The target is a YcxB-like protein domain-containing protein from Xanthomonas: MAAPGYAAPPFLEIALEKPLTVTLEAAFAGLTFLPWFAWAHNSLNPMLILHADHVEYRVLRTRTRPYREIASVDYRKAWGTENVVLAFQGAKTTFIANTGLRRRTREAIAFLQQQGCPLSARAQALMLPRSP

The starting design is a minibinder of 94 residues: EIFIFAFFDEENGEAYFFYFDEDEVERKIEKLADPKERRQFRAILRIFDEALEDDGDDAIEELLEEGGITPDVITALIAFLLDDSDAFFSFDAQ

At the site, the binder's first strand pairs with the target's backbone at W36, A38, A40 and N42. The binder's helices cover a hydrophobic patch that includes target L31, F33, F37 and W39, and acidic binder residues form salt bridges with target R65, K92 and R122. All structures and binding changes described here are computational predictions, not experimental observations.

Is L52D/I74L predicted to make the binder stickier? Binder L52, in helix 2, nestles against target W39, A40, H41, V59 and L60. Binder I74, in helix 4, touches target F33 and L34.

Prediction: No, likely less sticky, so the starting design stays. D52 retains only target L60 and adds a backbone hydrogen bond to target R63, while L74 loses target F33. Putting a charge in a largely hydrophobic pocket is a plausible cause, though either replacement may contribute.

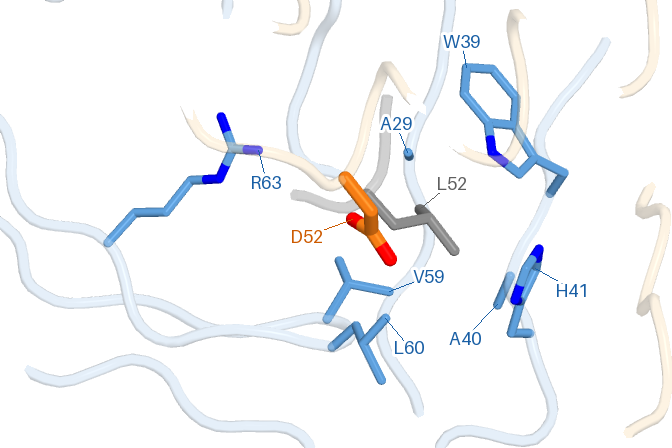
L52D is shown near target W39, H41, V59 and L60, with the old side chain gray, the new one orange and target residues blue. Throughout, dashed lines are the polar contacts of just the one model drawn; the description keeps to bonds found in a majority of the models.

Would F3W/F8W be expected to mature affinity? Both positions lie in the binder's first strand, where F3 rests on target H41, and F8 touches target R76 and pairs with the backbone of target W36.

Prediction: Yes, it matures affinity and becomes the best design so far. Both tryptophans keep the old contacts, while W3 adds target W39 and W8 adds target F28, A38, N83 and I96. Larger rings may bury more surface, but the gain cannot be assigned to either alone.

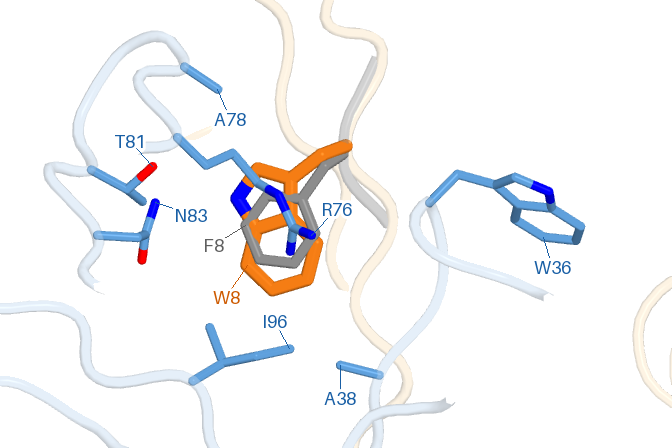
F8W is shown among target W36, A38, R76, N83 and I96.

True or false: D55Q/T75L would outperform the best design so far in modelled binding. Binder loop residue D55 grazes target R63, and binder T75, in helix 4, grazes target L34 and W36.

Prediction: False, the two would tie, and the variant is dropped. Q55 has no stable partner. L75 settles against target L34 and W36, but binder I78 loses that tryptophan, so one contact may simply replace another.

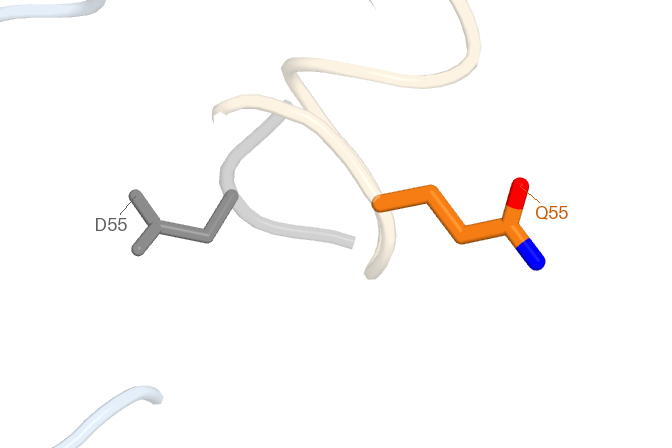
D55Q is shown with the old binder overlaid on the new pose and no target residue in range.

Is E22W/D54R likely to tighten predicted binding? Binder E22, in helix 1, only brushes target H41, while binder loop residue D54 forms a salt bridge with target R61.

Prediction: No, binding is likely weaker, and neither replacement is kept. W22 finds no lasting contact, and R54 trades the salt bridge for a backbone hydrogen bond to target R61. Packing around binder W3 and W8 also shifts. A positive charge beside the target's arginines may be part of the cost.

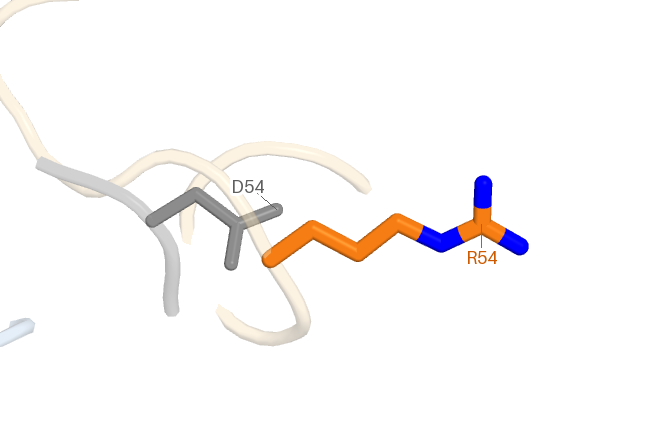
D54R is shown with the old binder overlaid on the new pose and no target residue near enough to draw.

Would F5L/G13V count as affinity-maturing in the model? Binder F5, in strand 1, lies against target F37 and W39. Binder G13, in strand 2, pairs with the backbone of target W79.

Prediction: No, it erodes affinity and is discarded. V13 keeps the pairing and adds target A78, but L5 no longer reaches target W39. Lost aromatic packing may be responsible, although valine could also strain a position suited to glycine.

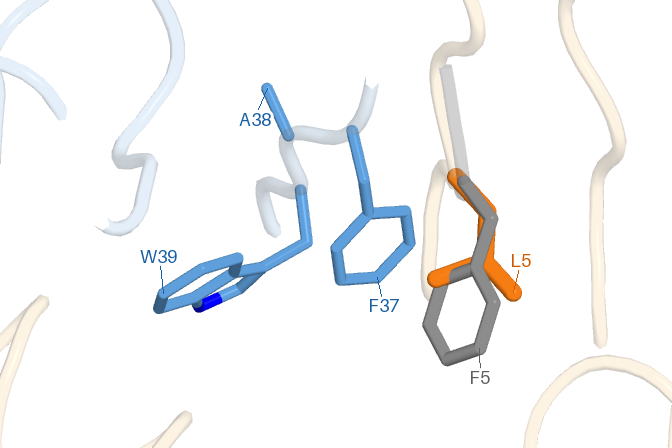
F5L is shown beside target F37, A38 and W39.

True or false: S90R would beat the best design so far in predicted binding. Binder S90 sits in a loop with no consistent target contact.

Prediction: False, they would tie, so serine stays. The arginine finds no partner either, which probably explains why its charge matters little.

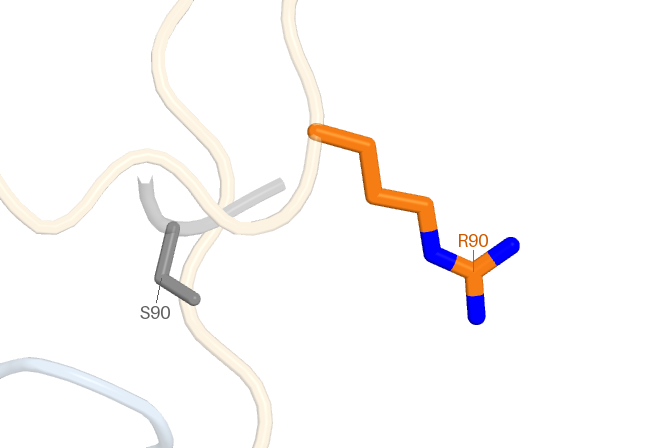
S90R is shown with the old binder superposed on the new pose and no target residue in range.

Is E1H/I2Q expected to make the binder stickier? At the binder's N-terminus, E1 leans on target H41, and I2 touches target N42 and pairs with its backbone.

Prediction: No, likely unchanged, and the variant is set aside. H1 gains a hydrogen bond to target H41, and Q2 adds hydrogen bonding to target N42. Such bonds may only repay the cost of displacing water.

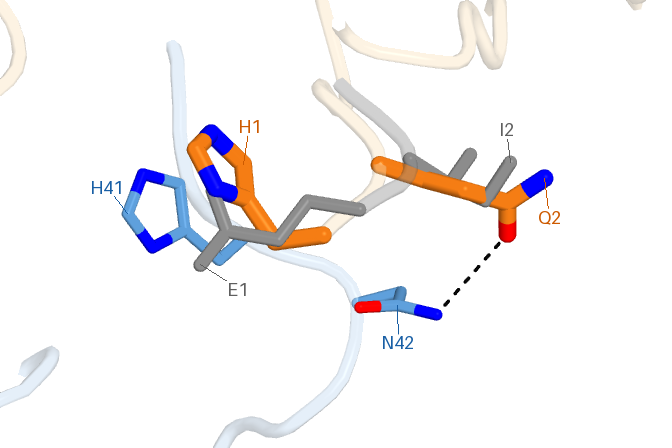
E1H and I2Q are shown with target H41 and N42.

Would E1G/W8M be predicted to mature affinity? Binder E1 touches target H41, and binder W8 spreads across target F28, A38, R76, N83 and I96.

Prediction: No, affinity stays flat, so E1 and W8 remain. G1 hardly reaches the target. M8 keeps the backbone bond to target W36 and rests on target R76 and A78. The tie suggests that the tryptophan's broad footprint is not essential.

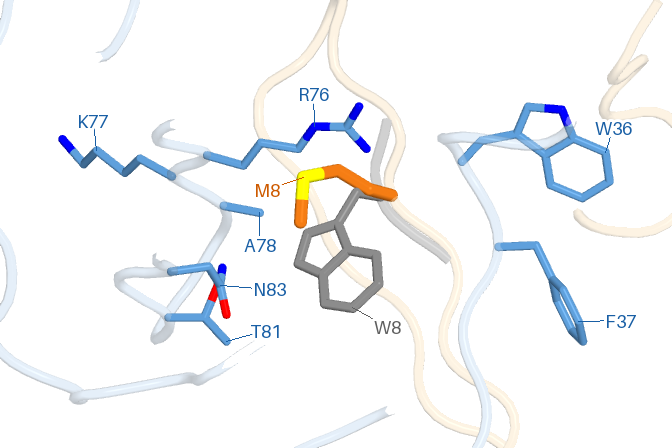
W8M is shown near target W36, R76, A78 and N83.

True or false: F7I would outperform the best design so far in computed binding. Binder F7, in strand 1, sits against target W36 and F37.

Prediction: True, it would outperform it, and F7I is carried forward. I7 touches only target W36, but binder T75 now reaches that residue too, and binder I60 gains target F33. A smaller, beta-branched side chain may favor the strand conformation and let the helices settle onto the target.

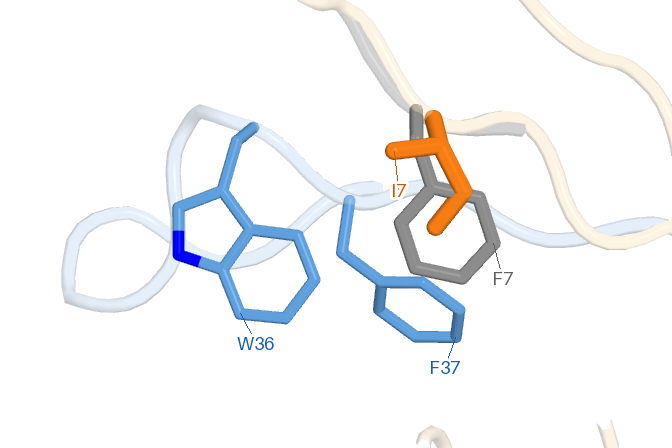
F7I is shown against target W36 and F37.

Is E14R/D54G likely to strengthen modelled binding? Binder E14, in strand 2, skims target A78 and W79. Binder D54 now makes a backbone hydrogen bond to target R63.

Prediction: No, likely unchanged, and the pair is not kept. R14 remains at the fringe, and G54 only brushes target R63. Neither original side chain seems to contribute much here.

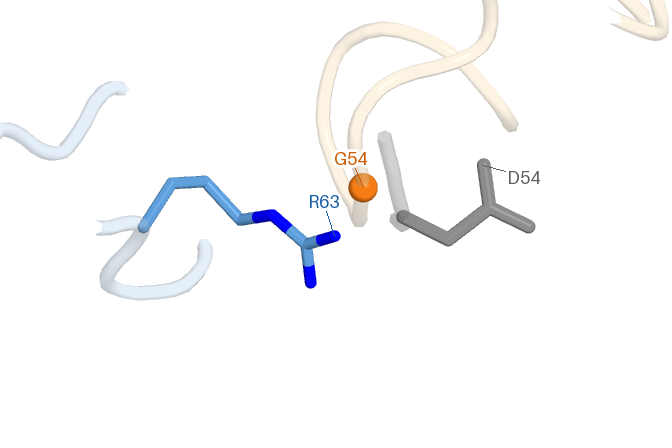
D54G is shown next to target R63.

Would A6E/D86P be expected to mature affinity? Binder A6, in strand 1, touches target F28 and A38 and pairs with the latter's backbone. Binder loop residue D86 has no regular target partner.

Prediction: Yes, it matures affinity and becomes the best design so far. E6 keeps target F28 and the backbone pairing, while P86 stays off the target. Binder I4 gains target F28, and binder W8 shifts from target F28, A38 and I96 onto target W36. These contacts do not clearly explain the gain. Proline might stiffen its loop, but its effect is not isolated.

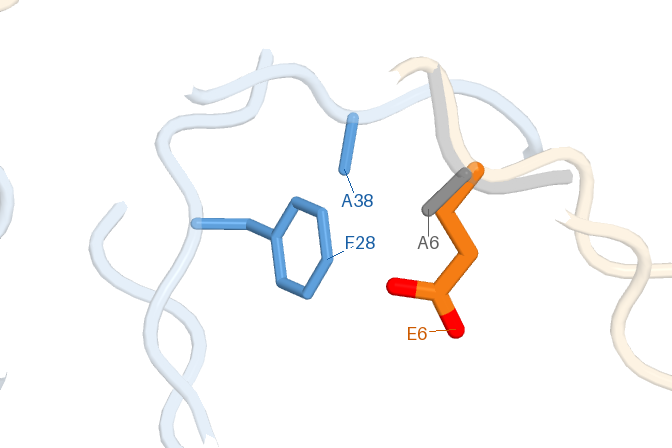
A6E is shown with target F28 and A38.

True or false: W8F/G56P would surpass the best design so far in predicted binding. Binder W8 now contacts target W36, R76 and R122, and binder loop residue G56 grazes target T93.

Prediction: False, the two would tie, so nothing changes. F8 lies against target W36, R76 and I96, and P56 meets target R63 and T93. Binder D55 loses its salt bridge to target R65. The smaller ring appears adequate, though gains and losses could be cancelling.

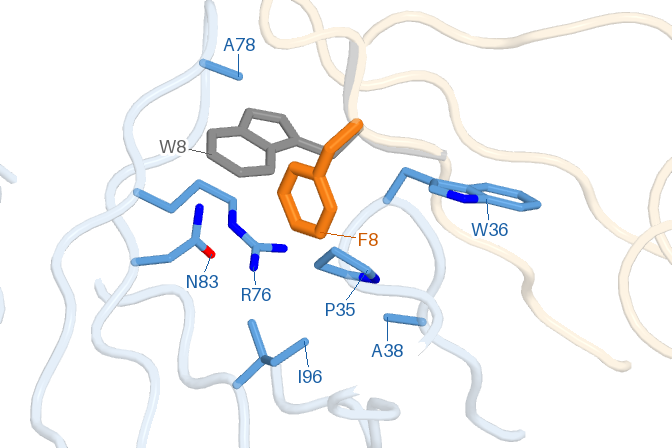
W8F is shown among target W36, R76 and I96.

Is E6R/L64D predicted to make the binder stickier? Binder E6 rests on target F28, and binder L64, in helix 3, on target F33 and K92.

Prediction: No, likely less sticky, and the variant is rejected. R6 adds a hydrogen bond to target N83, and D64 forms a salt bridge with target K92. However, binder positions 60 and 64 both lose target F33. The new polar bonds may not make up for that hydrophobic cover, and the charge reversal at position 6 could also hurt.

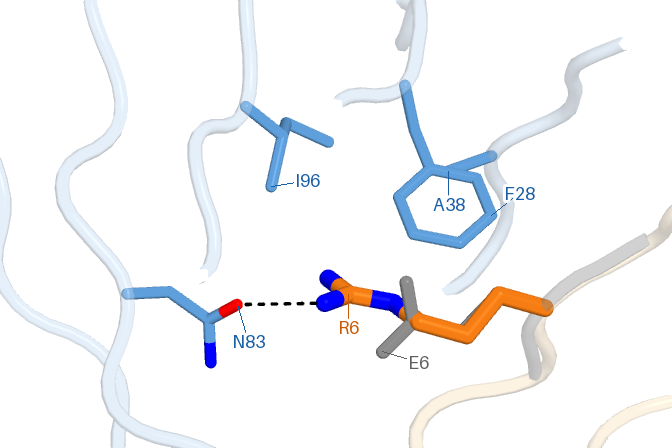
E6R is shown near target F28, A38, N83 and I96.

Would W8F/F91P be affinity-maturing in the model? Binder W8 touches target W36, R76 and R122, while binder loop residue F91 covers target A26 and F28.

Prediction: No, affinity stays flat, and the pair is dropped. F8 contacts target W36, R76 and A78, while P91 merely brushes target N98. The packing of binder F91 therefore looks dispensable.

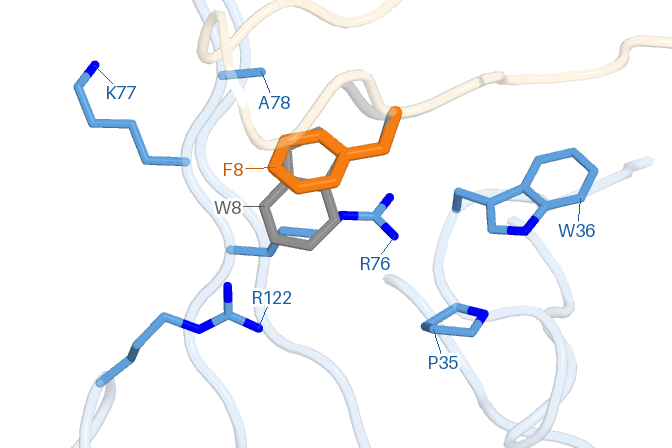
W8F is shown with target W36, R76, A78 and R122.

True or false: A33E/D83A would outperform the best design so far in modelled binding. Both positions lie in binder loops that do not reliably touch the target.

Prediction: False, they would tie, and neither is adopted. The new residues also stay off the target. Other binder contacts rearrange around target H41 and N42, apparently to no net effect.

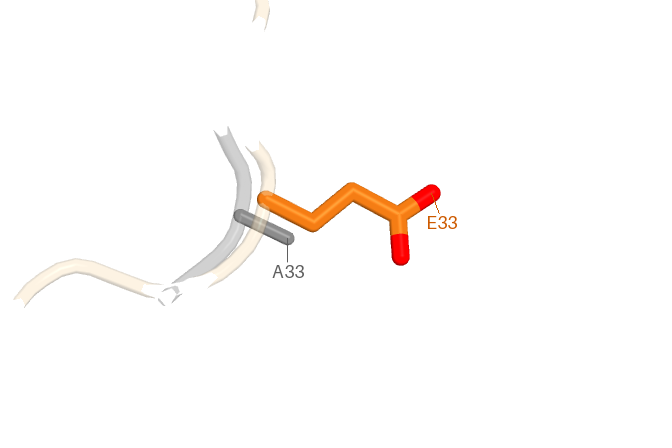
A33E is shown with no target residue close enough to draw.

Is I2T/E62R expected to tighten binding? Binder I2 touches and pairs with target N42, while binder E62, in helix 3, has no lasting target contact.

Prediction: No, likely unchanged, so the variant is left behind. T2 loses the packing but keeps backbone hydrogen bonding to target N42, and R62 finds no partner. Position 2 seems to work mainly through its backbone.

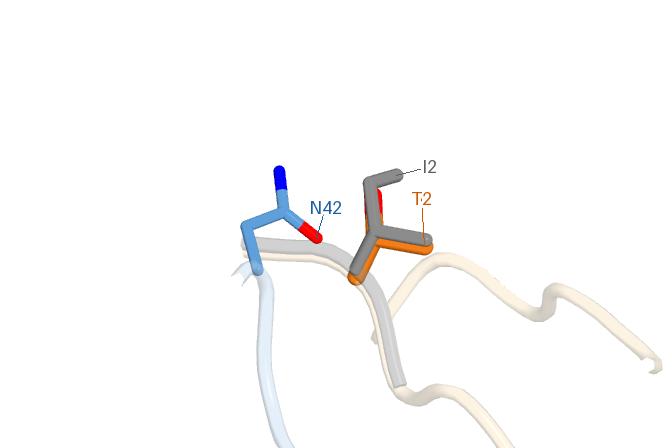
I2T is shown beside target N42.

Would E14R/G56P be predicted to mature affinity? Binder E14 lightly touches target A78 and W79, as binder G56 does target T93.

Prediction: No, affinity stays flat, and the pair is not retained. R14 remains marginal. P56 rests on target T93, while the bridge from binder D55 to target R65 again disappears, possibly an even exchange of minor contacts.

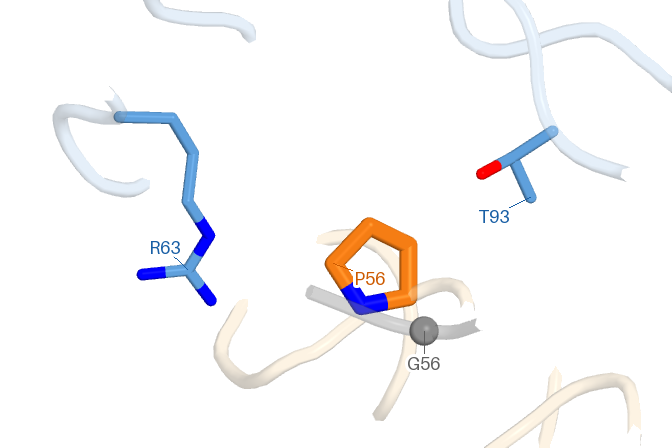
G56P is shown with target R63 and T93.

True or false: D55E would beat the best design so far in computed binding. Binder D55 forms a salt bridge from its loop to target R65.

Prediction: False, the two would tie, so aspartate stays. The longer E55 loses the bridge and only skims target R63. Because this replacement comes alone, it is good evidence that the bridge adds little.

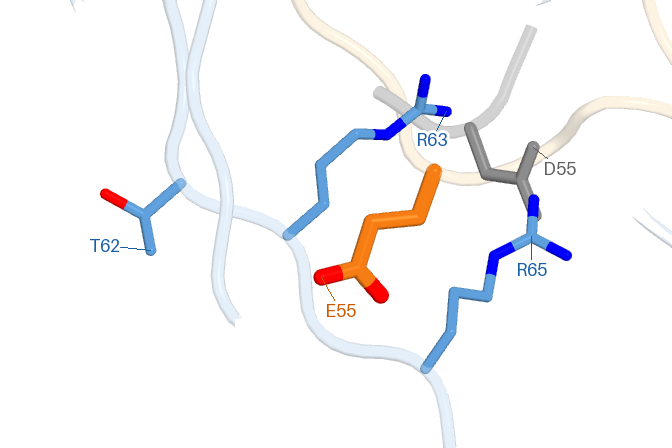
D55E is shown near target T62, R63 and R65.

Is I2T/D54G likely to make the binder stickier in the model? Binder I2 lies against target N42, and binder D54 has a backbone hydrogen bond to target R63.

Prediction: No, likely unchanged, and the variant is dropped. T2 holds target N42 and adds a backbone hydrogen bond to target H41, while G54 keeps the bond to target R63. Backbone contacts can survive a change of side chain, which may explain the tie.

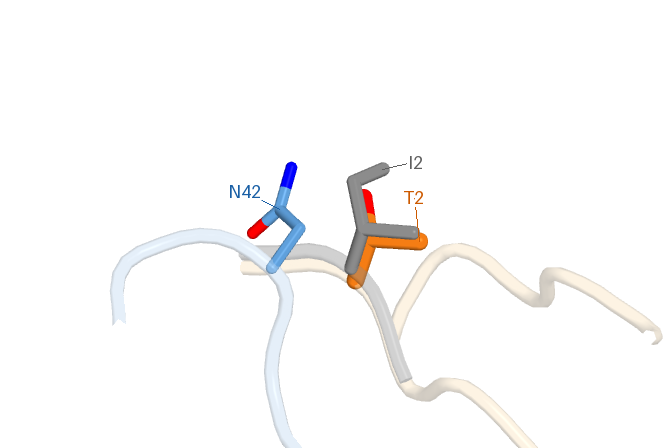
I2T is shown with target N42.

The best design overall carries F3W/A6E/F7I/F8W/D86P and is predicted to bind far better than the start: EIWIFEIWDEENGEAYFFYFDEDEVERKIEKLADPKERRQFRAILRIFDEALEDDGDDAIEELLEEGGITPDVITALIAFLLDDSPAFFSFDAQ

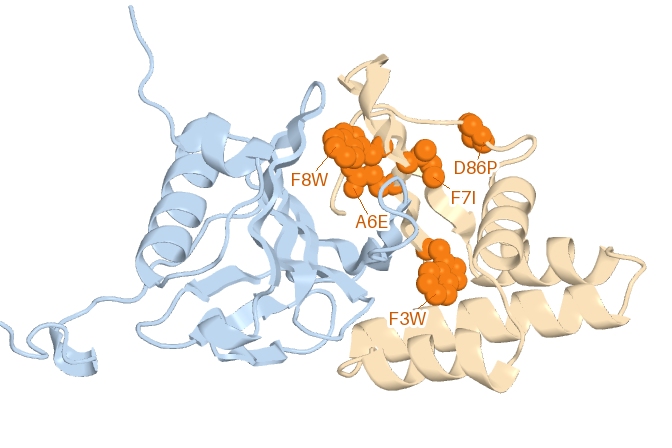
The final complex is shown with the target pale blue, the binder pale orange and side chains that differ from the start as orange spheres.

The predictions favor a binder whose first strand pairs with the target's backbone from W36 to N42. On that strand, they favor aromatic residues at binder positions 3 and 5, against target W39, and isoleucine over phenylalanine at position 7, the only gain traced to a single replacement. Binder position 8 accepts tryptophan, phenylalanine or methionine beside target R76, and positions 1 and 2 are permissive. Binder E6 and P86 are supported only as a pair, as are W3 and W8.

In the binder's helices, the favored designs keep hydrophobic F48, L52, I60, L64, I74 and I78 over target L31, F33, L34, F37 and W39. They also keep acidic binder E10, D57 and E61 facing target R122, R65 and K92, although no variant tests those bridges.

The predictions argue against aspartate at binder position 52 or 64, a smaller side chain at 5, and arginine at 54, with the caution that each comes with a second replacement. Extra hydrogen bonds at the rim and charges added away from the interface bring little predicted benefit.